Researcher: The target is a YbhB/YbcL family Raf kinase inhibitor-like protein from Actinomycetes.

Target sequence: MQLHSEAISDGSTIELTYCEPQCGGSNVSPDLTWSGAPEGTKSYAVTCFDPDAPTGSGWWHWIAFDIATAQTSLSAGQGPDAAMRQWRNDYGYVGYGGPCPPPGPAHRYVFTVHALDVEKLDVPDEATSAACRFTLLSHAIDSASFTATFGLDD

Starting minibinder: QSEREQVRRALEYLFRKVEKMDPEELKELIEEGVKQVKELAKSPELIKEAEEIEEEEKELREVKDEEEVYRRAREILKKLIELLRKIQ

Backbone model:
């Protein structure tokens, strides 16, 4: 599989448009386009993860799934009414929450697409983020990622 | 796919990715894996084995050294996968 964004290039610095409002951003989710899903793909999931967050568990910025196979892209600015199921991010709200690391070294933001072998994930609404991600992984048959960065000066 | 097969696939994914995962995320997913394997264990012997693995998982939560987290996580995942093969 392959994954790219017009808004965010692999290895680039993320612009404020896509960052969380606490850091002066507009909280716009980036555009994503993917291709090359294997035979047996029945849906897609998209995630954004900061492994460098000083929480002991990173920071999950976006967990979205139940994306139909007819869709091989997401436009920028996905809201709560998008045609996909979105999970609570680590800010505590549903959907995309952009970068807002503490002042200091830049953090990595890993965007991933997963090809899943089910049309819809069976995850109860009250499940933890870990249970949701565990269920996602049990159905993943391929994936692709790119990494971008964002940091605030001290 | 059966619940057992789904749990097996998630555990094998984690096993392949141990050293590439954030250590605290790995702890969370192993805890979830232990819970799901325990739900599947039905005989007294398998339940006891699952509980022994759970004690190792509880100790893992307290580990702060990253390399030690990866070492223990690999051992726990291996035991969970082996136990799951015994569950019919």

Modeller: All structures and binding outcomes here are computational predictions, and none has been measured.

Researcher: The first step is E25P. The binder's Glu25, in helix 2, rests against the target's Trp60.

Modeller: The calculation disfavors it, and no reliable binding pose emerges. Proline lacks a backbone NH and has little reach, so it may disturb the helix or lose the tryptophan contact.

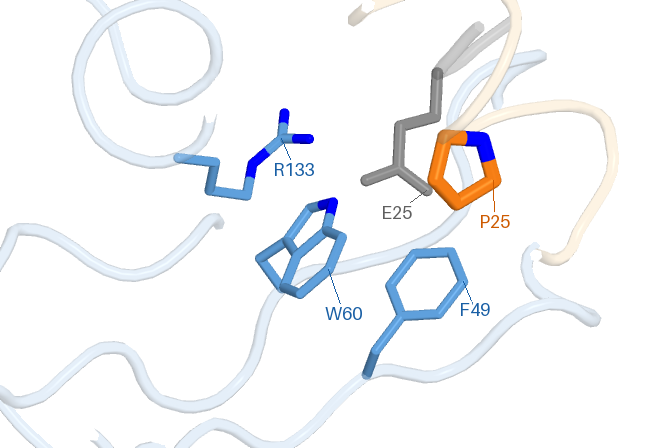
E25P near the target's Phe49, Trp60 and Arg133, with the old side chain gray, the new one orange and target residues blue. Dashes in these pictures mark polar contacts in a single prediction; the discussion ignores those that don't recur across predictions.

Researcher: What about R9L with G33I? The binder's Arg9, in helix 1, forms a salt bridge with the target's Asp117 and hydrogen-bonds to the backbone of Ser138. Gly33, in helix 2, grazes the target's Phe134.

Modeller: The pair is predicted to be very harmful, leaving the pose uncertain. Leucine cannot make either polar interaction, and isoleucine may crowd Phe134. Either could be responsible.

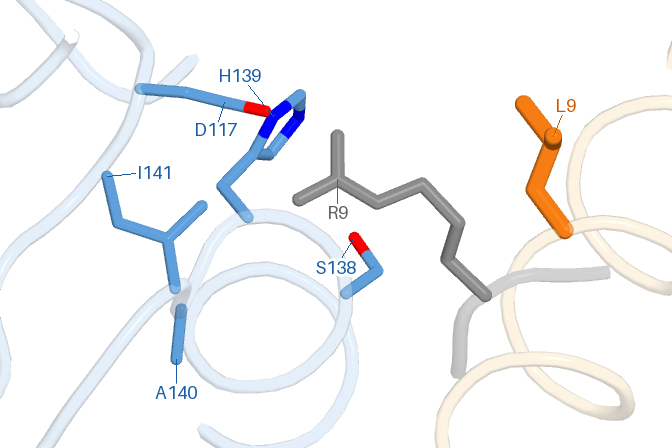
R9L beside the target's Asp117, Ser138 and His139.

Researcher: Next come A10L and L14A in helix 1. Ala10 sits against the target's Phe134 and Ser138, while Leu14 just brushes Phe134 and Leu137.

Modeller: These are strongly disfavored, with no dependable pose. Moving bulk from position 14 to position 10 might create both a cavity and a clash, though I cannot separate the effects.

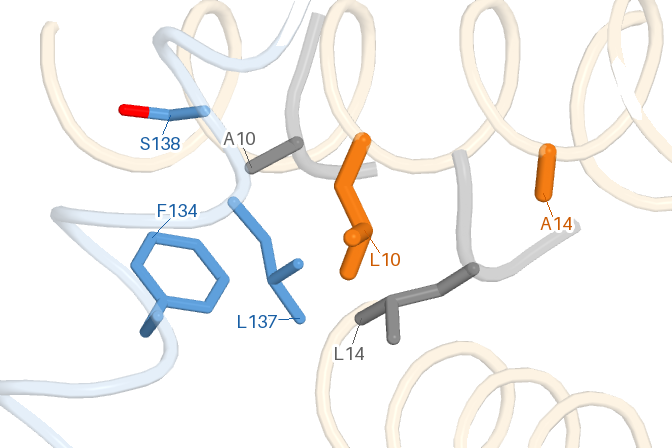
A10L and L14A by the target's Phe134, Leu137 and Ser138.

Researcher: And Q6R? Gln6, also in helix 1, lies against the target's His139.

Modeller: That is predicted to be harmless, but no improvement, so Gln6 stays. Arginine hydrogen-bonds to the target's Thr135 instead, apparently trading one contact for another of similar value.

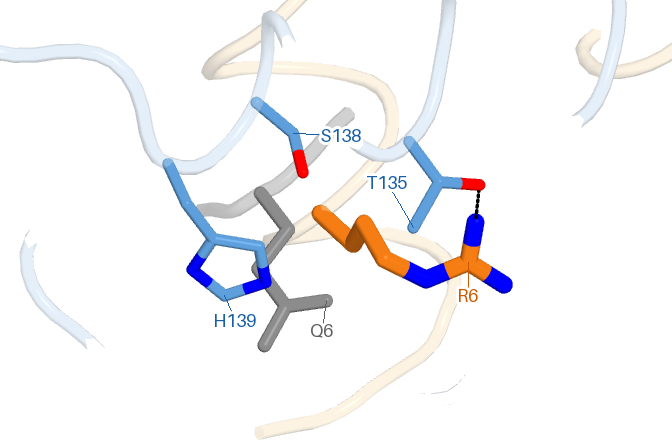
Q6R near the target's Thr135, Ser138 and His139.

Researcher: How does A10M fare alone, where alanine meets the target's Phe134 and Ser138?

Modeller: It is heavily disfavored by the calculation, and the binder cannot be placed with confidence. Together with the leucine result, this suggests that the helix lies too close to the target here for a long side chain.

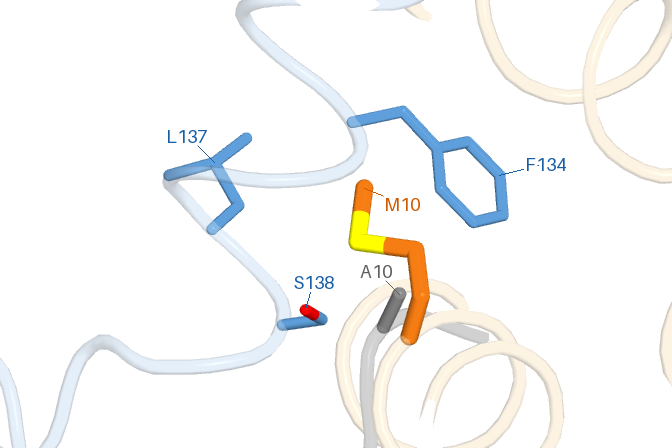
A10M facing the target's Phe134, Leu137 and Ser138.

Researcher: E28F changes helix 2, where Glu28 contacts the target's Ala130 and forms a salt bridge with Arg133.

Modeller: The substitution is predicted to be harmful, and the pose becomes unreliable. An aromatic ring can stack against arginine, but here that probably cannot replace the charge pairing.

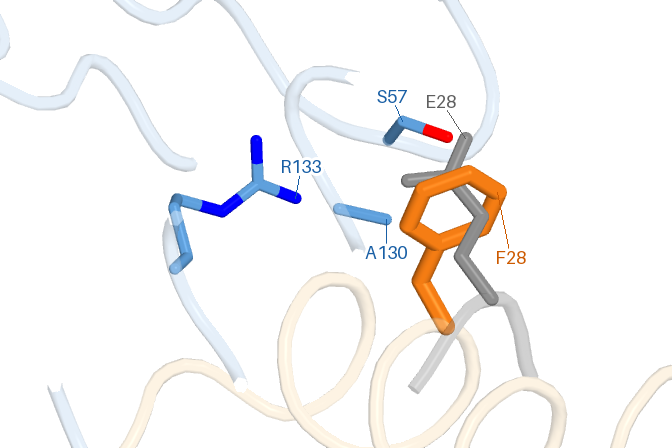
E28F near the target's Ser57, Ala130 and Arg133.

Researcher: What of L46Q? Leu46 is in helix 3 and has no consistent contact with the target.

Modeller: The calculation is indifferent, and Leu46 is retained. Glutamine makes no lasting contact either, as expected away from the interface.

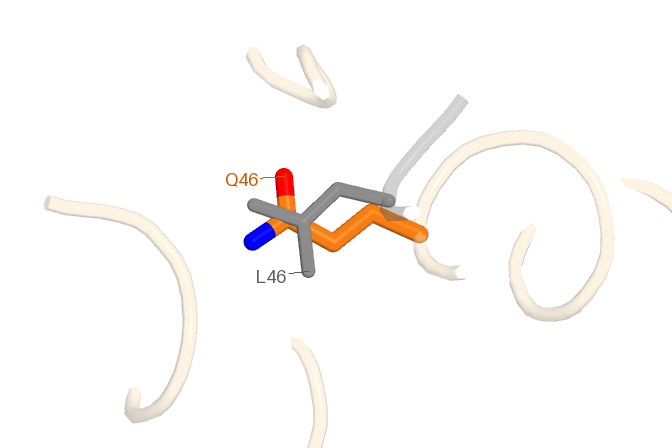
L46Q, with no target residue close enough to be drawn.

Researcher: Then E32S, in helix 2. Glu32 lies along the target's Ala131 and Phe134.

Modeller: It is predicted to be very harmful, with no trustworthy pose. Glutamate's methylene groups can cover a hydrophobic surface while its charge stays in water. Serine is probably too short for that, and it supports a helix less well.

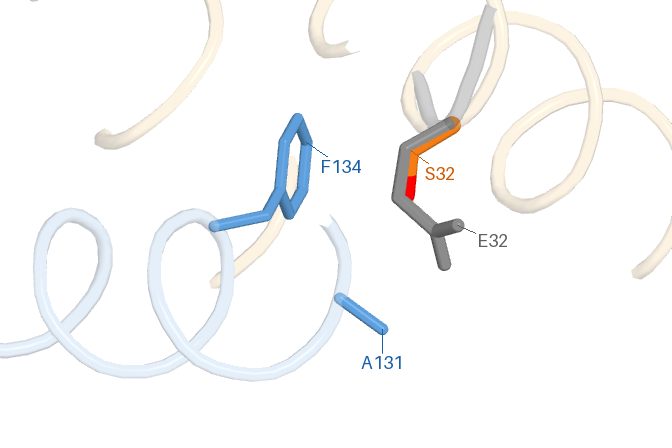
E32S, overlaid on the earlier design's pose, beside the target's Ala131 and Phe134.

Researcher: One turn further along is Q36I. Gln36 also leans on the target's Phe134.

Modeller: The calculation disfavors this and settles on no clear pose. Hydrophobicity alone seems insufficient: isoleucine branches next to the backbone, which may give it an awkward shape for reaching the ring.

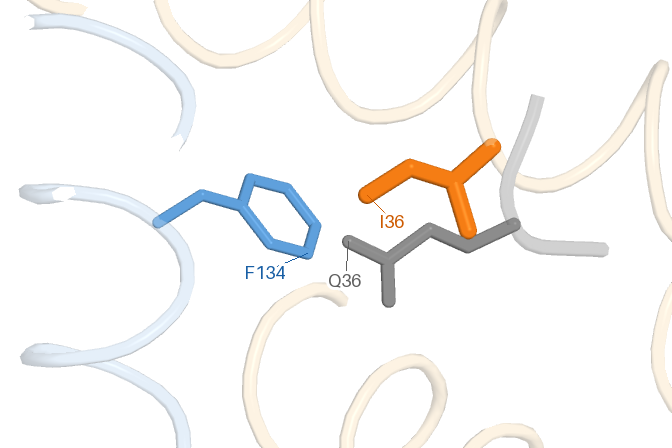
Q36I next to the target's Phe134.

Researcher: What happens with E24N? Glu24, early in helix 2, only skims the target's loop residues Gly56 and Ser57.

Modeller: It is strongly favored and joins the working design. Asn24 settles against Gly56. A shorter, neutral amide probably fits this loop better than a carboxylate, which is costly to pull from water without a partner.

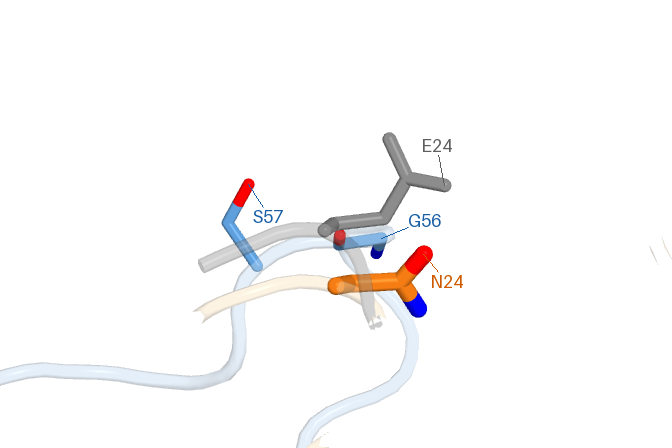
E24N beside the target's Gly56 and Ser57.

Researcher: Now L29M, in helix 2. In the working design, Leu29 contacts the target's Phe134.

Modeller: This is predicted to be very helpful, so Met29 is carried forward with Asn24. It reaches the target's Ala130, Arg133, Phe134 and Leu137. Being flexible and unbranched, methionine can probably follow the surface of that helix more closely than leucine.

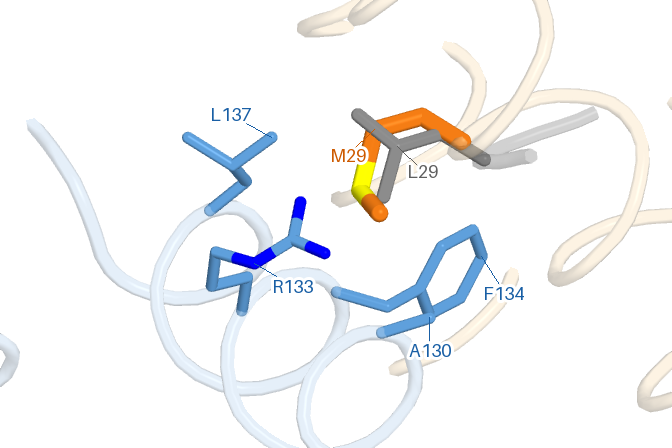
L29M among the target's Ala130, Arg133, Phe134 and Leu137.

Researcher: N24E restores the original glutamate. Asn24 currently rests against the target's Gly56 and Ser57.

Modeller: The reversal is disfavored, and Asn24 remains. Glutamate again makes only glancing contact with the loop, which suggests that asparagine's advantage persists alongside Met29.

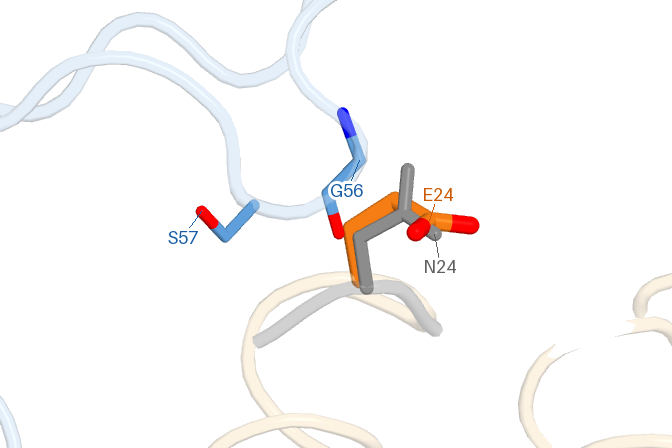
N24E by the target's Gly56 and Ser57.

Researcher: Consider E28S with M29D. Glu28 has its Ala130 contact and Arg133 salt bridge, and Met29 spans the target's helix from Ala130 to Leu137.

Modeller: Together they are predicted to be very harmful. Ser28 hydrogen-bonds to Arg133, while Asp29 takes over the salt bridge and touches Leu137. Elsewhere, the binder's Ala10 and Leu14 gain contact with Leu137, and its Asp22 pairs with the target's Arg108. However, the binder's Val7 leaves Phe134 and its Asn24 leaves Gly56. The new interactions probably cannot repay the lost hydrophobic cover, although neither substitution is isolated.

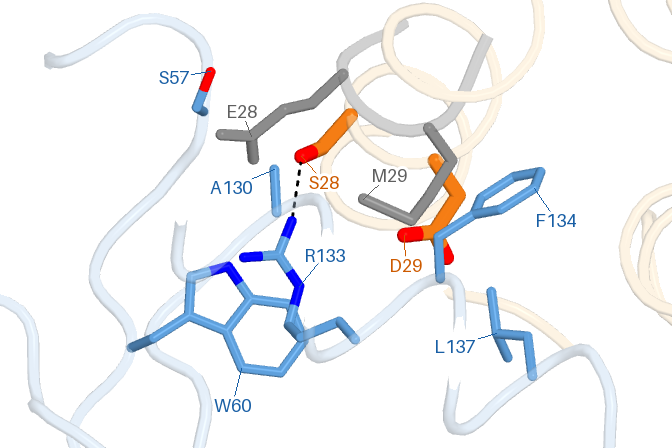
E28S and M29D near the target's Ala130, Arg133, Phe134 and Leu137.

Researcher: How about E25D with E28H? Glu25 now lies against the target's Phe49 and Trp60, and Glu28 still meets Ala130 and Arg133.

Modeller: The calculation strongly disfavors them and yields no convincing pose. Aspartate keeps the charge but may fall short of the aromatic rings, and histidine cannot form the salt bridge. Both could contribute.

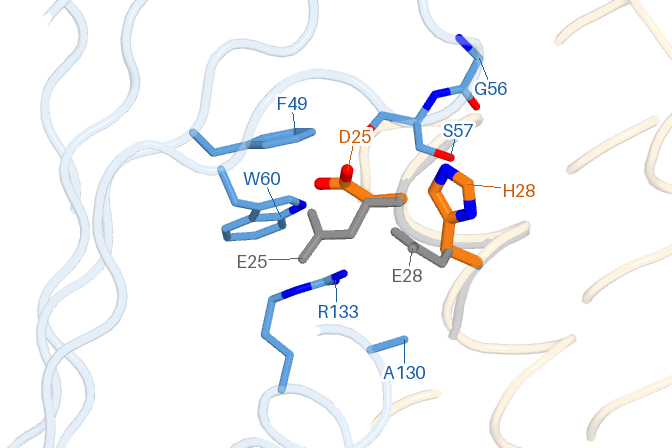
E25D and E28H, overlaid on the earlier design's pose, near the target's Phe49, Trp60 and Arg133.

Researcher: Next, D22Y with E28Y. The binder's loop residue Asp22 touches the target's Phe49 and Pro51, while Glu28 sits by Ala130, paired with Arg133.

Modeller: This combination is predicted to be very harmful. Tyr22 keeps the same neighbors, but Tyr28 turns toward the target's Gly56 and Ser57, and the binder's Glu25 pairs with Arg133 instead. As with Asp29, a salt bridge from another position does not rescue the design. Losing Glu28 is a plausible cause, though Tyr22 may share the blame.

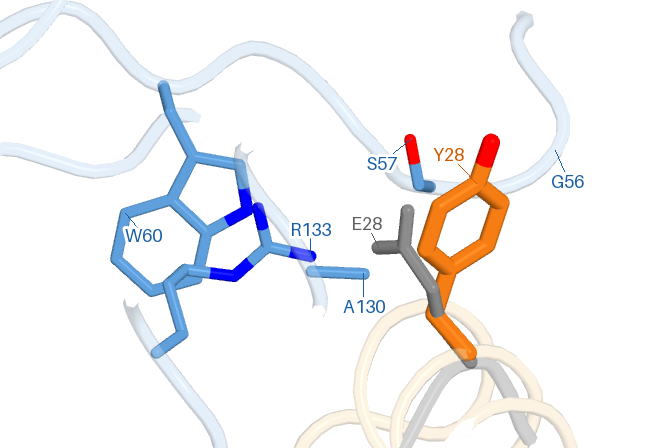
E28Y near the target's Gly56, Ser57, Ala130 and Arg133.

Researcher: What does G33L do alone? Gly33 makes only faint contact with the target's Phe134.

Modeller: It is strongly disfavored, and the pose is left unresolved. Glycine probably leaves room for the target's ring, so added bulk would push the helices apart. That also fits the earlier pair containing G33I.

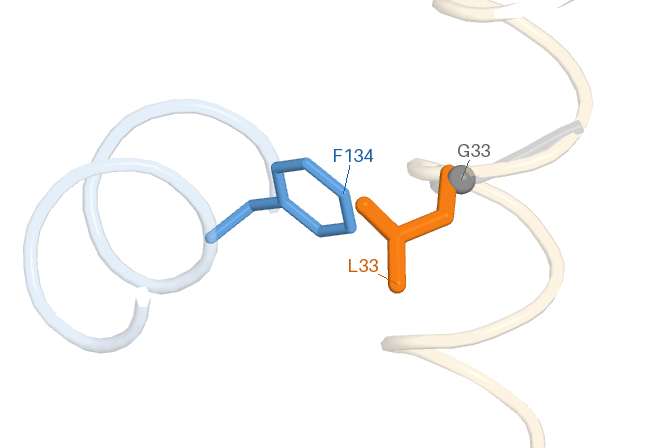
G33L, overlaid on the earlier design's pose, facing the target's Phe134.

Researcher: Take Y13F with Q36V. Tyr13, in helix 1, contacts the target's Leu137 and Ala140, and Gln36 meets Phe134.

Modeller: The pair is predicted to be very harmful. Both new residues keep those partners, though the binder's Val7 loses Phe134. The contacts hardly explain so large a drop. The missing hydroxyl could matter, as could valine's branching, which resembles that of isoleucine.

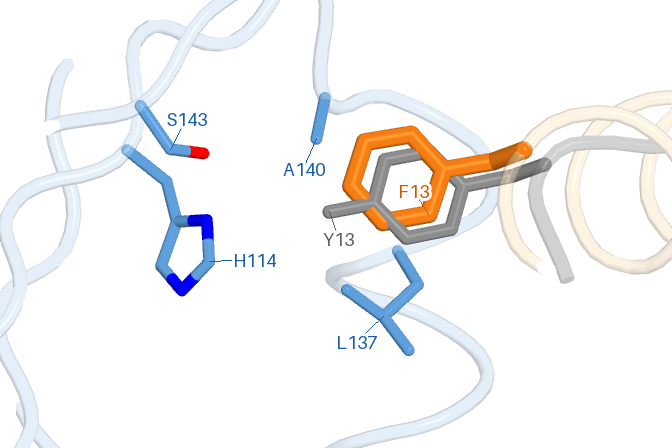
Y13F among the target's His114, Leu137, Ala140 and Ser143.

Researcher: And A10G with Q36Y? Ala10 rests on the target's Phe134 and Ser138, and Gln36 on Phe134.

Modeller: The calculation favors the pair, and both are kept. Tyr36 lies against Phe134, while Gly10 only brushes its neighbors. The binder's Val7 loses Phe134, and its Glu32 loses the target's Ala131. Aromatic contact from tyrosine or extra room from glycine might explain the gain, but neither can be credited alone.

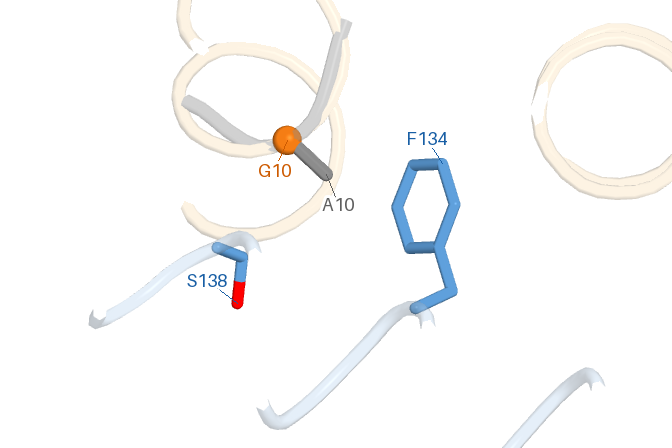
A10G beside the target's Phe134 and Ser138.

Researcher: Which design comes out best overall?

Modeller: The one carrying A10G, E24N, L29M and Q36Y. It is strongly favored over the starting design, and its interface is predicted with confidence.

Final sequence: QSEREQVRRGLEYLFRKVEKMDPNELKEMIEEGVKYVKELAKSPELIKEAEEIEEEEKELREVKDEEEVYRRAREILKKLIELLRKIQ

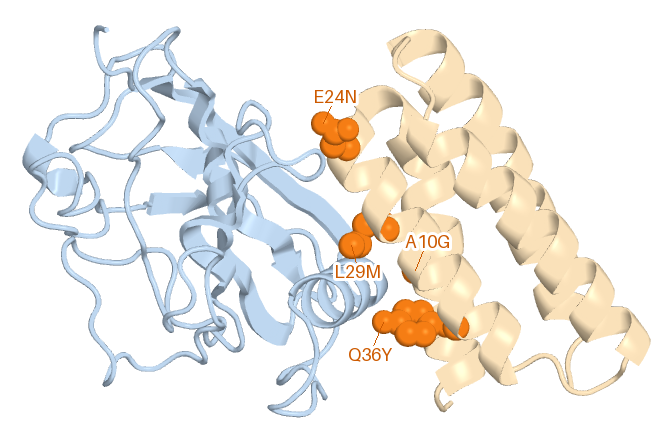
The final complex, with the target pale blue, the binder pale orange and side chains that differ from the start as orange spheres.

Researcher: What does this target want from a binder?

Modeller: The predictions favor close cover of the target's helix around Phe134 and Leu137. On the binder, that means flexible, hydrophobic Met29, the long side chain of Glu32, and small residues at positions 10 and 33. Tyr36 is favored in combination with Gly10, and Tyr13 covers the target's Leu137 and Ala140.

Around that patch, the predictions favor keeping the binder's Glu28 paired with the target's Arg133, and its Arg9 with Asp117, though Arg9 is never changed alone. A short, neutral Asn24 suits the target's Gly56 loop. The binder's Glu25 rests on the target's Phe49 and Trp60, and its Asp22 on Phe49 and Pro51.

The calculation disfavors bulk at binder positions 10 and 33, proline at 25, serine at 32, isoleucine at 36 and every variant that gives up Glu28. Paired substitutions also caution against a charge at 29, a shorter acid at 25 and valine at 36.